The starting design is a 126-residue nanobody (VHH) modelled against the 16S rRNA (guanine(966)-N(2))-methyltransferase RsmD from Bacillales.

Target sequence: MRIIAGSRKGTRLKAVPGAETRPTSDRLKEALFQMIGPYFQGGTGIDLYAGTGALGMEALSRGIDEMYFSDTSGAAIKVIRENASRCHFEKQVHIYKQGAVHMAKRLHRDKRRCSLIFLDPPYQQQQLEEDITLIQDLELVTPETVIVAEHSSSLHLEQEIGDFCKSRTKTFGDTQISIFTNNTERNEEGCQR

Starting design: EVQLVESGGGLVQPGGSLRLSCAASGRTSDLLAMAWYRQAPGKGRELVAGIRLNGRTKYADSVKGRFTISRDNAKNTLYLQMNSLRPEDTAVYYCAATDKVILNSSRFREENFDYWGQGTLVTVSS

Modelled complex:
């Protein structure tokens, strides 16, 4: 896998050894960043289930100022550090071997807010709704925050979760990307379509 | 490790006011929601009001407009301001807390709360 666009275009990224045989495709990454970017004017991002860190490295290359990465796997943490080094993002990354809940609580204590949030939890429906609720409860979001949920295409997420609404979806075979944005035009019965 | 201690209960005339307090101690930084429940004699325990860490609240229909839940994060204290009290408000009031996420669809169900105080009695009578 590699960085597709931005300041580090073409940089090769290392995969997690033996843990995953289906890395995030370059096609999925390109389509995702066309939906949420293609470029950013700064901001803070977090990937709460970071894996190789590929999404966060792409976001940094496309103009995000700093990225937080969280994963419970020591192998993933090593790969994220290596990929940050390959991309020369060492001073822009914050890498933690922590579960998503503990990481979110840490950011809350540090009074951090994120403009871009990536979620790909192992338990998709209930865990995704819980994560989207948690980051709002912990005040990690702003009116401009974009939440990116990667999940099975067979899963049906609620249209509205707290103040956030599913504004776009894109399907890539068995995988679906759902984009949640703050609903500033929500009515009493939920999100506007 | 979270302990909850209620105070402020007592005897009050109908139409009167009371303010309940719940002091939280221990690992309170992990709490995502707190609530007040009440149990009248011979009845089950019911939600009065709940509050999320971000300040969002929910009230039972029977207390809306009369009761106000609030939280002082600096003092780790939950409050319930009870105005326009009625004899039907007579109950033992319990403070509850959780470190679990409460989905909007799950509401403030009793089963979602792991930490409970011992309760404080409120009696509303002439």
């Amino acid at each position: 896998m590699r960085i597709i666009a931005g300041s580090r275009k073409g940089t090769r990224l290392k995969a997690v050894p033996g843990a995953e045989t289906r890395p995030t495709s370059d096609r999925l990454k390109e389509a995702l960043f066309q939906m949420i970017g293609p470029y950013f004017q700064g901001g803070t991002g977090i990937d709460l289930y970071a894996g190789t860190g590929a999404l966060g490295m792409e976001a940094l290359s496309r103009g995000i100022d700093e990225m937080y990465f969280s994963d419970t796997s020591g192998a993933a943490i090593k790969v994220i550090r290596e990929n940050a080094s390959r991309c020369h993002f060492e001073k822009q990354v914050h890498i933690y071997k922590q579960g998503a809940v503990h990481m979110a609580k840490r950011l809350h204590r540090d009074k951090r807010r994120c403009s871009l949030i990536f979620l790909d939890p192992p338990y998709q429906q209930q865990q995704l709704e819980e994560d989207i609720t948690l980051i709002q409860d912990l005040e990690l979001v702003t009116p401009e925050t974009v939440i990116v949920a990667e999940h099975s295409s067979s899963l049906h997420l609620e249209q509205e979760i707290g103040d956030f609404c599913k504004s776009r979806t894109k399907t890539f075979g068995d995988t679906q990307i759902s984009i949640f944005t703050n609903n500033t035009e929500r009515n009493e019965e939920g999100c506007q379509r | 490790e979270v302990q909850l201690v209620e105070s402020g209960g007592g005897l009050v005339q109908p139409g009167g006011s009371l303010r309940l307090s719940c002091a939280a101690s221990g690992r309170t930084s992990d709490l995502l929601a707190m609530a007040w429940y009440r149990q009248a004699p011979g009845k089950g325990r019911e939600l009065v009001a709940g509050i999320r860490l971000n300040g969002r609240t929910k009230y039972a229909d029977s207390v809306k407009g009369r009761f106000t839940i609030s939280r002082d994060n600096a003092k780790n204290t939950l409050y319930l301001q009870m105005n326009s009290l009625r004899p039907e408000d007579t109950a033992v009031y319990y403070c509850a807390a959780t470190d679990k996420v409460i989905l909007n669809s799950s509401r403030f169900r009793e089963e979602n709360f792991d930490y409970w105080g011992q309760g404080t009695l409120v009696t509303v009578s002439s």

All three binding loops of the nanobody meet a largely helical, acidic patch of the target. In CDR1, D30 makes a backbone hydrogen bond to target K105, and L32 lies against target K105 and L134. In CDR2, R52 and R56 form salt bridges with target D137 and D163 respectively, L53 rests on target H108, and N54 sits against target D137 and E139. In CDR3, V101 meets target E130, T133 and L134, while L103 lies along target E129 and E130.

Plausible as they may be, all the structures and binding effects described here are computed, not measured. Each candidate is built on the running best and compared with it.

## Candidate 1: S29G

S29G, in CDR1, is predicted to be beneficial. Neither the serine nor the glycine holds a steady contact with the target, so contacts do not explain the gain. Glycine permits more backbone conformations, which may help the loop settle. The change is carried forward into the running best.

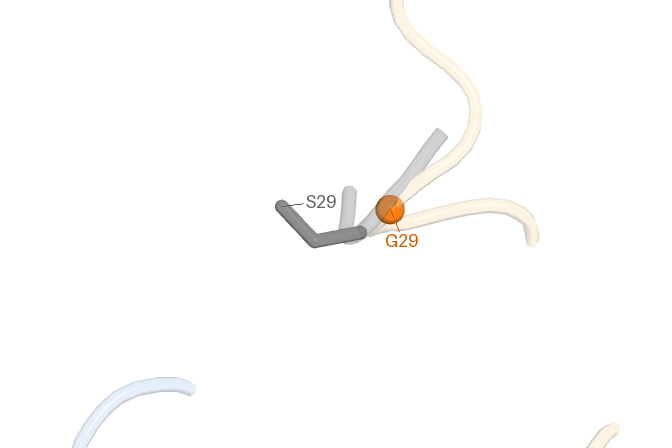
Close-up of S29G, with the old side chain gray and the new one orange; target residues, blue in these views, are too distant here to be drawn. Each close-up shows one of several predicted models, with close polar atoms joined by dashes; the discussion ignores those that don't recur across predictions.

## Candidate 2: L53R

With L53R in CDR2, predicted affinity is much lower. The leucine rests against target H108, whereas the arginine variant cannot be placed reliably on the target. A long, charged side chain probably suits this spot less well than a compact hydrophobic one. L53 stays.

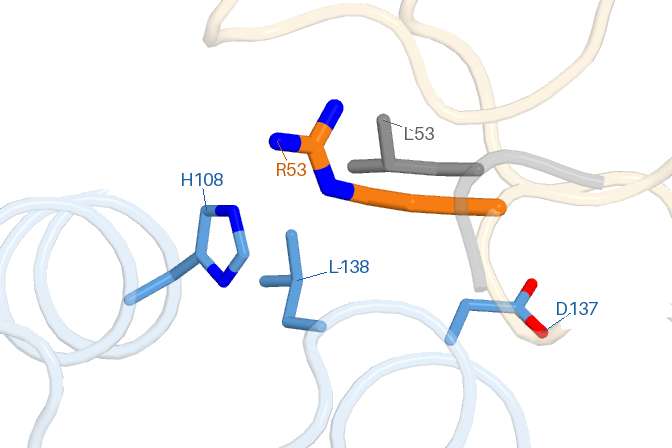
L53R, shown with target H108, D137 and L138.

## Candidate 3: R56E

The calculation strongly disfavors R56E. This CDR2 arginine pairs with D163 in a target loop, and with glutamate there is no dependable model of the complex. Reversing the charge likely turns an attraction into a repulsion, and the change is dropped.

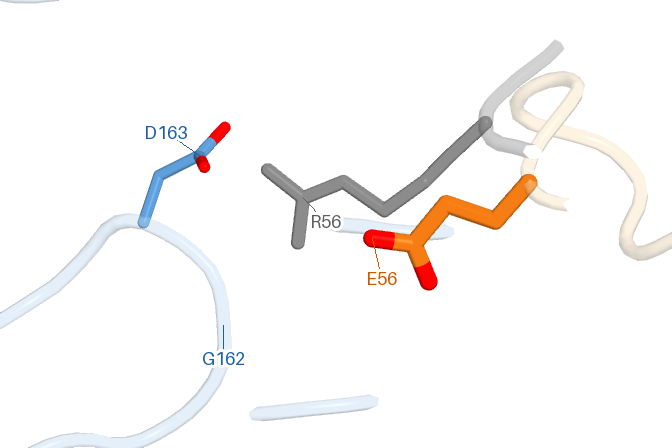
R56E beside target G162 and D163.

## Candidate 4: N54G

N54G, also in CDR2, is predicted to be highly deleterious. In the running best, the asparagine hydrogen-bonds to the backbone of target Q136 and lies against D137 and E139. Glycine leaves the binding mode uncertain. Losing the amide side chain, loosening the loop, or both could be responsible. N54 is retained.

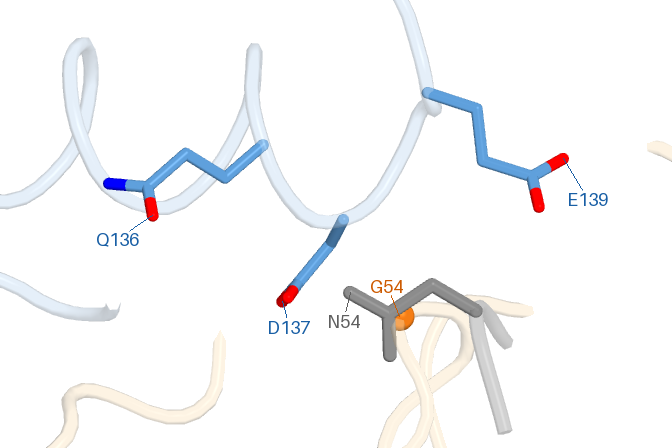
N54G with target Q136, D137 and E139.

## Candidate 5: D30R

Predicted affinity is far lower for D30R. In the running best, this CDR1 aspartate forms a salt bridge with target K105, and the arginine variant yields no trustworthy arrangement. Putting a positive charge opposite the lysine is a plausible cause, since this edge of the mostly acidic site is basic. The aspartate stays.

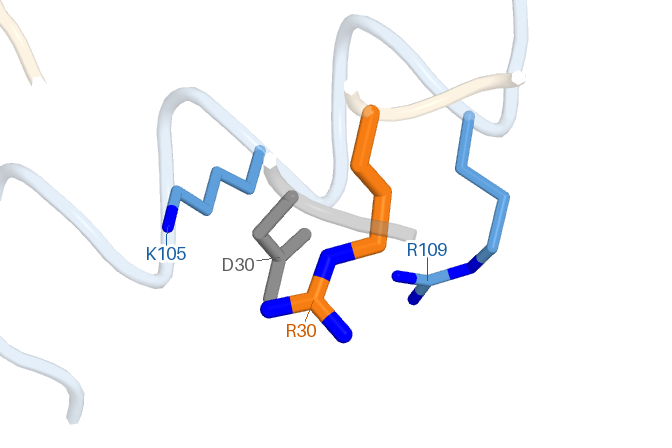
D30R, shown with target K105 and R109.

## Candidate 6: D99G

D99G, in CDR3, is disfavored by the calculation. Aspartate and glycine both only graze target K105, so the contacts offer little explanation. The aspartate may help shape CDR3 or contribute a longer-range attraction to the lysine. The running best is unchanged.

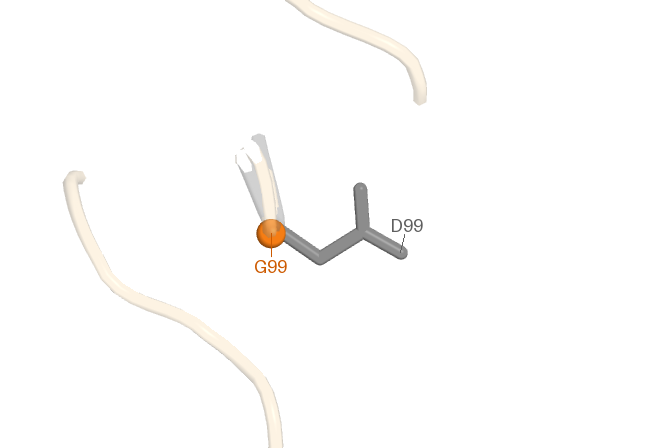
D99G, with no target residue near enough to be drawn.

## Candidate 7: L53F

For L53F, predicted affinity is lower. The phenylalanine keeps the leucine's contact with target H108 and also reaches L138. Touching more of the target does not ensure a better fit, and the larger, rigid ring may be awkward to accommodate between CDR2 and the target helices. Leucine is kept.

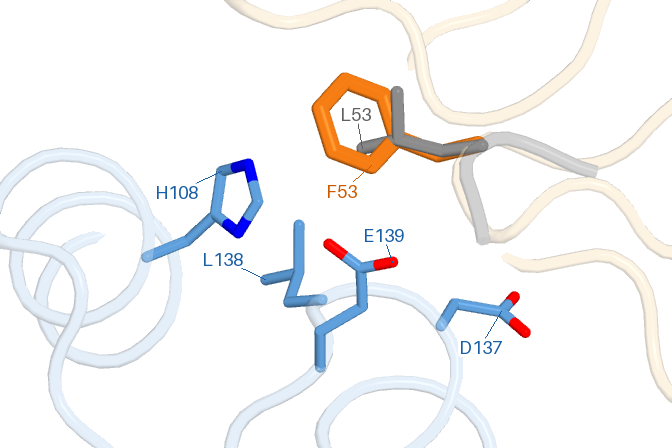
L53F among target H108, D137, L138 and E139.

## Candidate 8: L53V

L53V is predicted to be about neutral. The shorter valine sits against target D137 instead of H108. Elsewhere, binder D30 gains a backbone hydrogen bond to target K105 and binder L32 comes against the same lysine, while binder N54 loses its hydrogen bond to the backbone of target Q136. These shifts may roughly cancel, suggesting that a smaller aliphatic residue is tolerated here. The running best keeps L53.

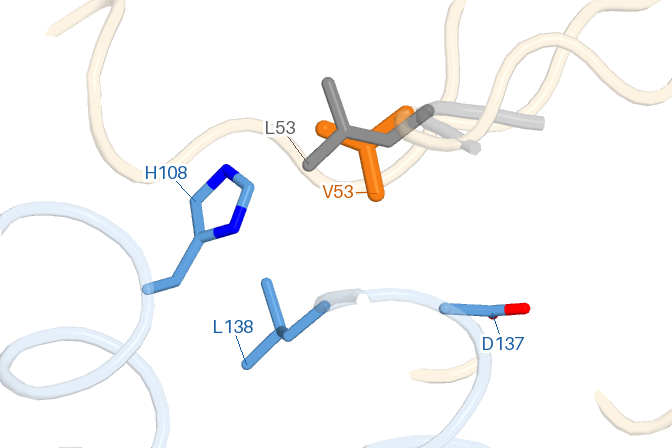
L53V with target H108, D137 and L138.

## Candidate 9: L32I

L32I, in CDR1, is heavily disfavored by the calculation. The leucine makes a hydrophobic contact with target L134, but with isoleucine the nanobody has no well-defined placement. The two residues are the same size, so shape is the likely issue: isoleucine branches closer to the backbone and may fit the loop or the target surface poorly. The change is discarded.

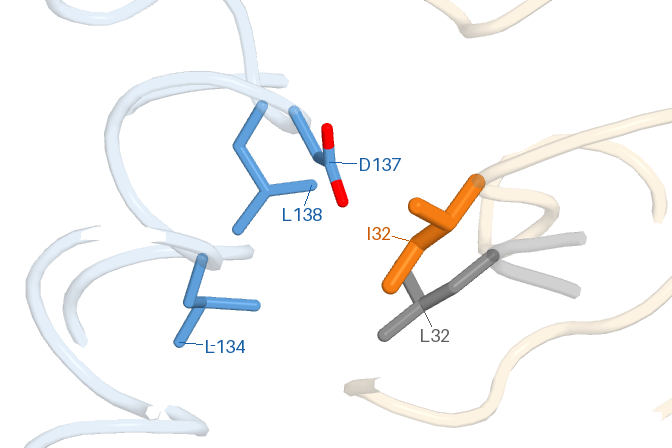
L32I near target L134, D137 and L138.

## Candidate 10: R56W

Predicted affinity is much lower with R56W. Tryptophan cannot reproduce the salt bridge to target D163, and the modelled complex becomes unreliable. Since both an acidic and a neutral aromatic replacement fare badly, the arginine's positive charge and reach probably matter in themselves. R56 remains.

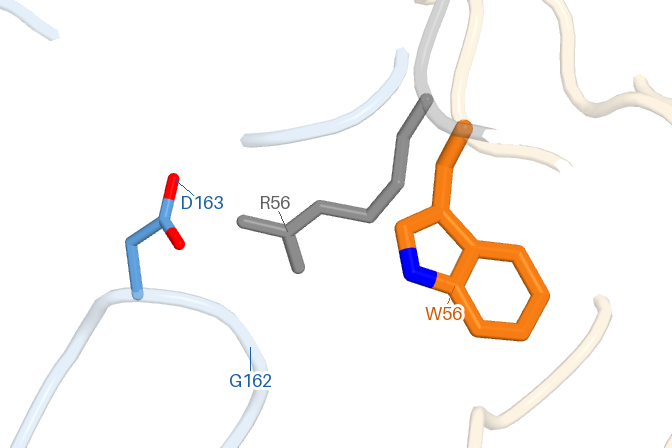
R56W, shown with target G162 and D163.

## Candidate 11: L53E

L53E is predicted to be strongly deleterious. The leucine's contact with target H108 gives way to a model too uncertain to interpret. With either charge heavily penalized, phenylalanine less so and valine tolerated, binder position 53 appears to prefer a modestly sized nonpolar side chain. The change is not kept.

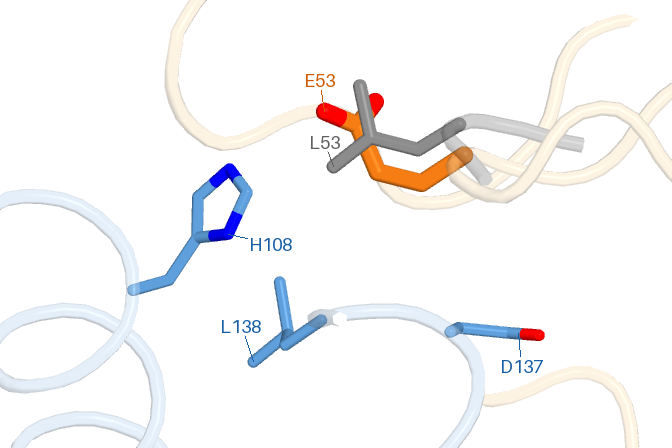
L53E beside target H108, D137 and L138.

## Candidate 12: R52N

The calculation disfavors R52N by a wide margin. This CDR2 arginine forms a salt bridge with target D137, and no convincing bound arrangement emerges with asparagine. Being shorter and uncharged, asparagine presumably cannot replace that pairing. R52 stays in the running best.

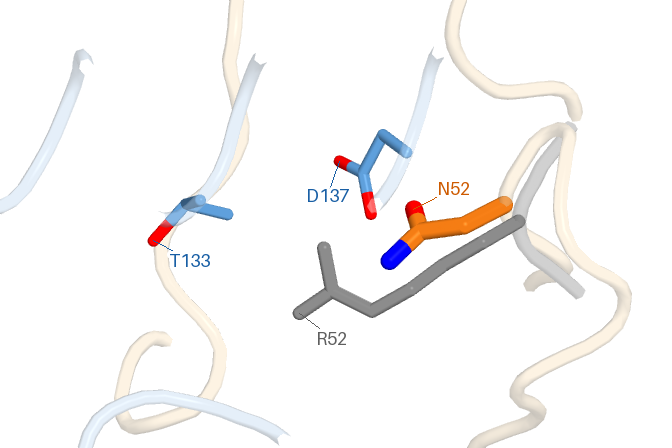
R52N with target T133 and D137.

## Candidate 13: L103F

With L103F in CDR3, predicted affinity is far lower. The leucine lies along target E129 and E130, whose side chains offer nonpolar stems as well as charged tips. The phenylalanine variant cannot be positioned with confidence. A broad ring may fit this stretch of helix poorly, and the leucine is retained.

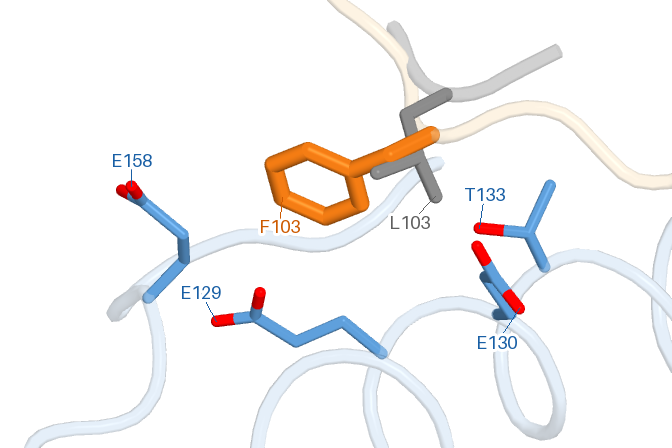
L103F, shown with target E129, E130, T133 and E158.

## Candidate 14: V101F

V101F is predicted to be severely deleterious. The CDR3 valine nestles against E130, T133 and L134 on one face of a target helix, while the phenylalanine variant finds no reliable seat. The space probably suits a small side chain, so a ring could push the loop away. V101 is kept.

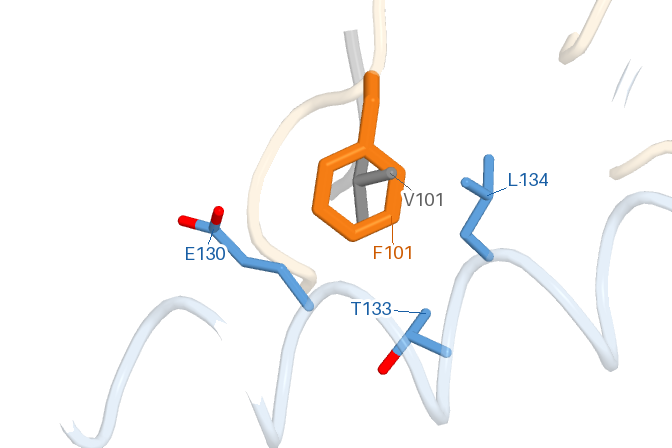
V101F with target E130, T133 and L134.

## Candidate 15: N104Y

Predicted affinity is much higher with N104Y. The CDR3 asparagine has no lasting contact with the target, whereas tyrosine lies against target T133, Q136, I161 and G162 and hydrogen-bonds to D137. Other binder residues gain contacts too: N54 with target Q136, R56 with target G162, and S105 through a hydrogen bond to target E129.

The tyrosine seems to bridge the target helix and a neighboring loop, offering a ring for packing and a hydroxyl for hydrogen bonding. Unlike the aromatic changes at binder positions 101 and 103, it gives up no existing contact. N104Y joins S29G in the running best.

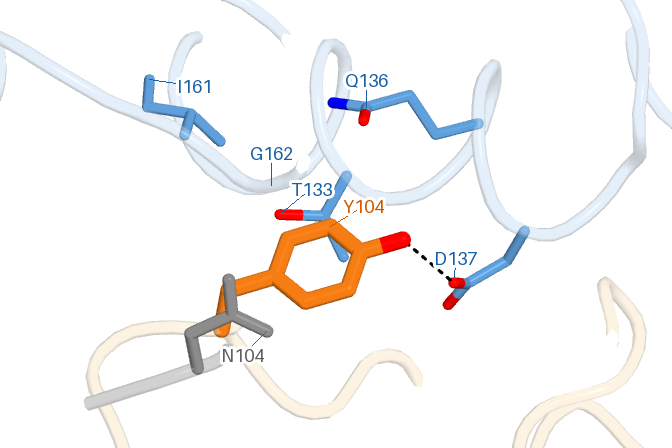
N104Y among target T133, Q136, D137, I161 and G162.

## Candidate 16: S105N

S105N, in CDR3, leaves predicted affinity essentially unchanged. The serine's hydrogen bond to target E129 is lost, and the asparagine only brushes target E158. Binder N54 also stops packing against target Q136. Neither lost contact appears to contribute much, and the running best keeps the serine.

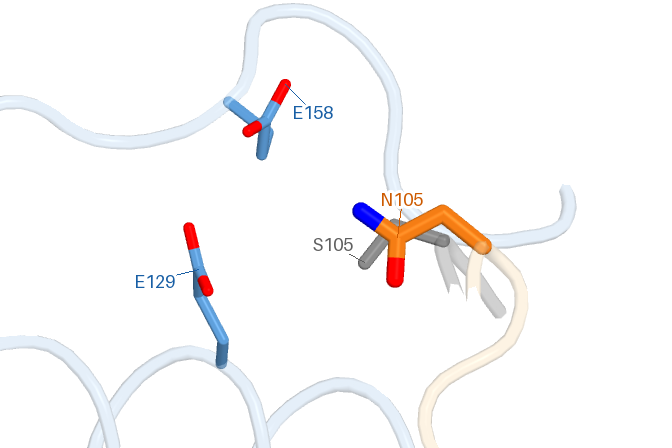
S105N near target E129 and E158.

## Candidate 17: N54H

N54H is strongly disfavored by the calculation. Histidine still lies against target D137 and E139 and makes a hydrogen bond to D137. However, it lacks the asparagine's hydrogen bond to the Q136 backbone, its packing against Q136 and its backbone-to-backbone bond with D137. Binder Y104 also loses contact with target Q136, while binder D99 gains a backbone hydrogen bond to target K105.

Together with N54G, this suggests that asparagine has a size and bonding geometry well matched to the end of the target helix. N54 stays.

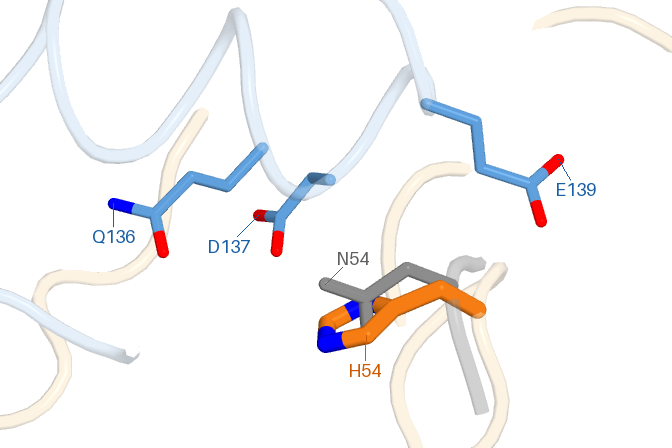
N54H, shown with target Q136, D137 and E139.

## Candidate 18: A33V

A33V, in CDR1, is predicted to be beneficial. Neither residue touches the target consistently, and binder S105 loses its hydrogen bond to target E129, so contacts do not account for the gain. Valine may improve packing within the nanobody and steady the neighboring L32. The change is carried forward.

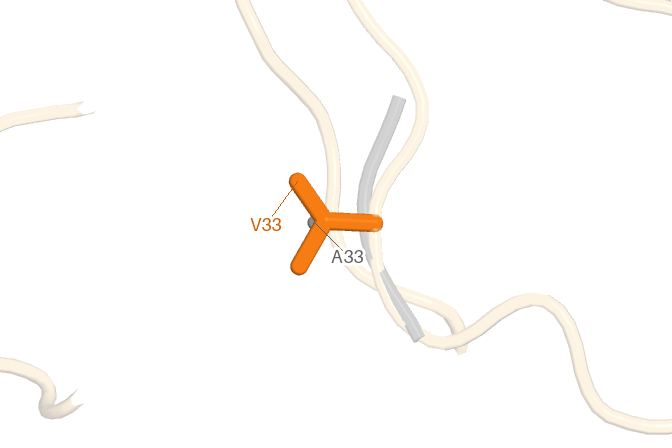
A33V, with no target residue close enough to be drawn.

## The final design

The best design overall combines S29G, N104Y and A33V. Its predicted affinity is much higher than that of the starting design, and its interface is modelled with confidence.

Final sequence: EVQLVESGGGLVQPGGSLRLSCAASGRTGDLLVMAWYRQAPGKGRELVAGIRLNGRTKYADSVKGRFTISRDNAKNTLYLQMNSLRPEDTAVYYCAATDKVILYSSRFREENFDYWGQGTLVTVSS

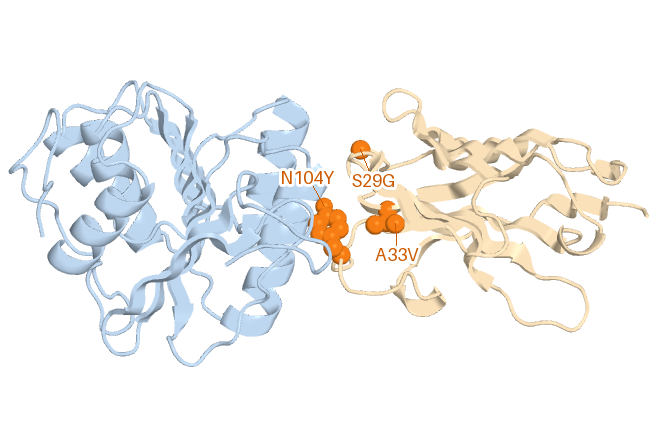
The whole final complex, with the target pale blue, the binder pale orange and the side chains that differ from the start as orange spheres.

## What this target wants

The predictions favor a binder that matches charges locally: R52 opposite target D137, R56 opposite target D163, and aspartate over arginine at position 30, beside target K105. They also favor asparagine at binder position 54, bonding to the backbone of target Q136, and tyrosine at 104, spanning target T133, Q136, I161 and G162 with a hydrogen bond to D137.

Around these, the calculation prefers compact aliphatic side chains: L32 against target L134 and L138, leucine or valine at 53 near target H108 and D137, and V101 and L103 along the target helix from E129 to L134. Binder G29 and V33 are favored as well, probably indirectly, while position 105 accepts serine or asparagine.

The changes to avoid, according to the predictions, are removing or reversing the paired charges, putting a charge at 53, replacing N54 with glycine or histidine, replacing D99 with glycine, and swapping L32 for isoleucine. Aromatic bulk is disfavored at 53, 56, 101 and 103, where side chains already meet the target, and is favored at 104, where it reaches additional target surface.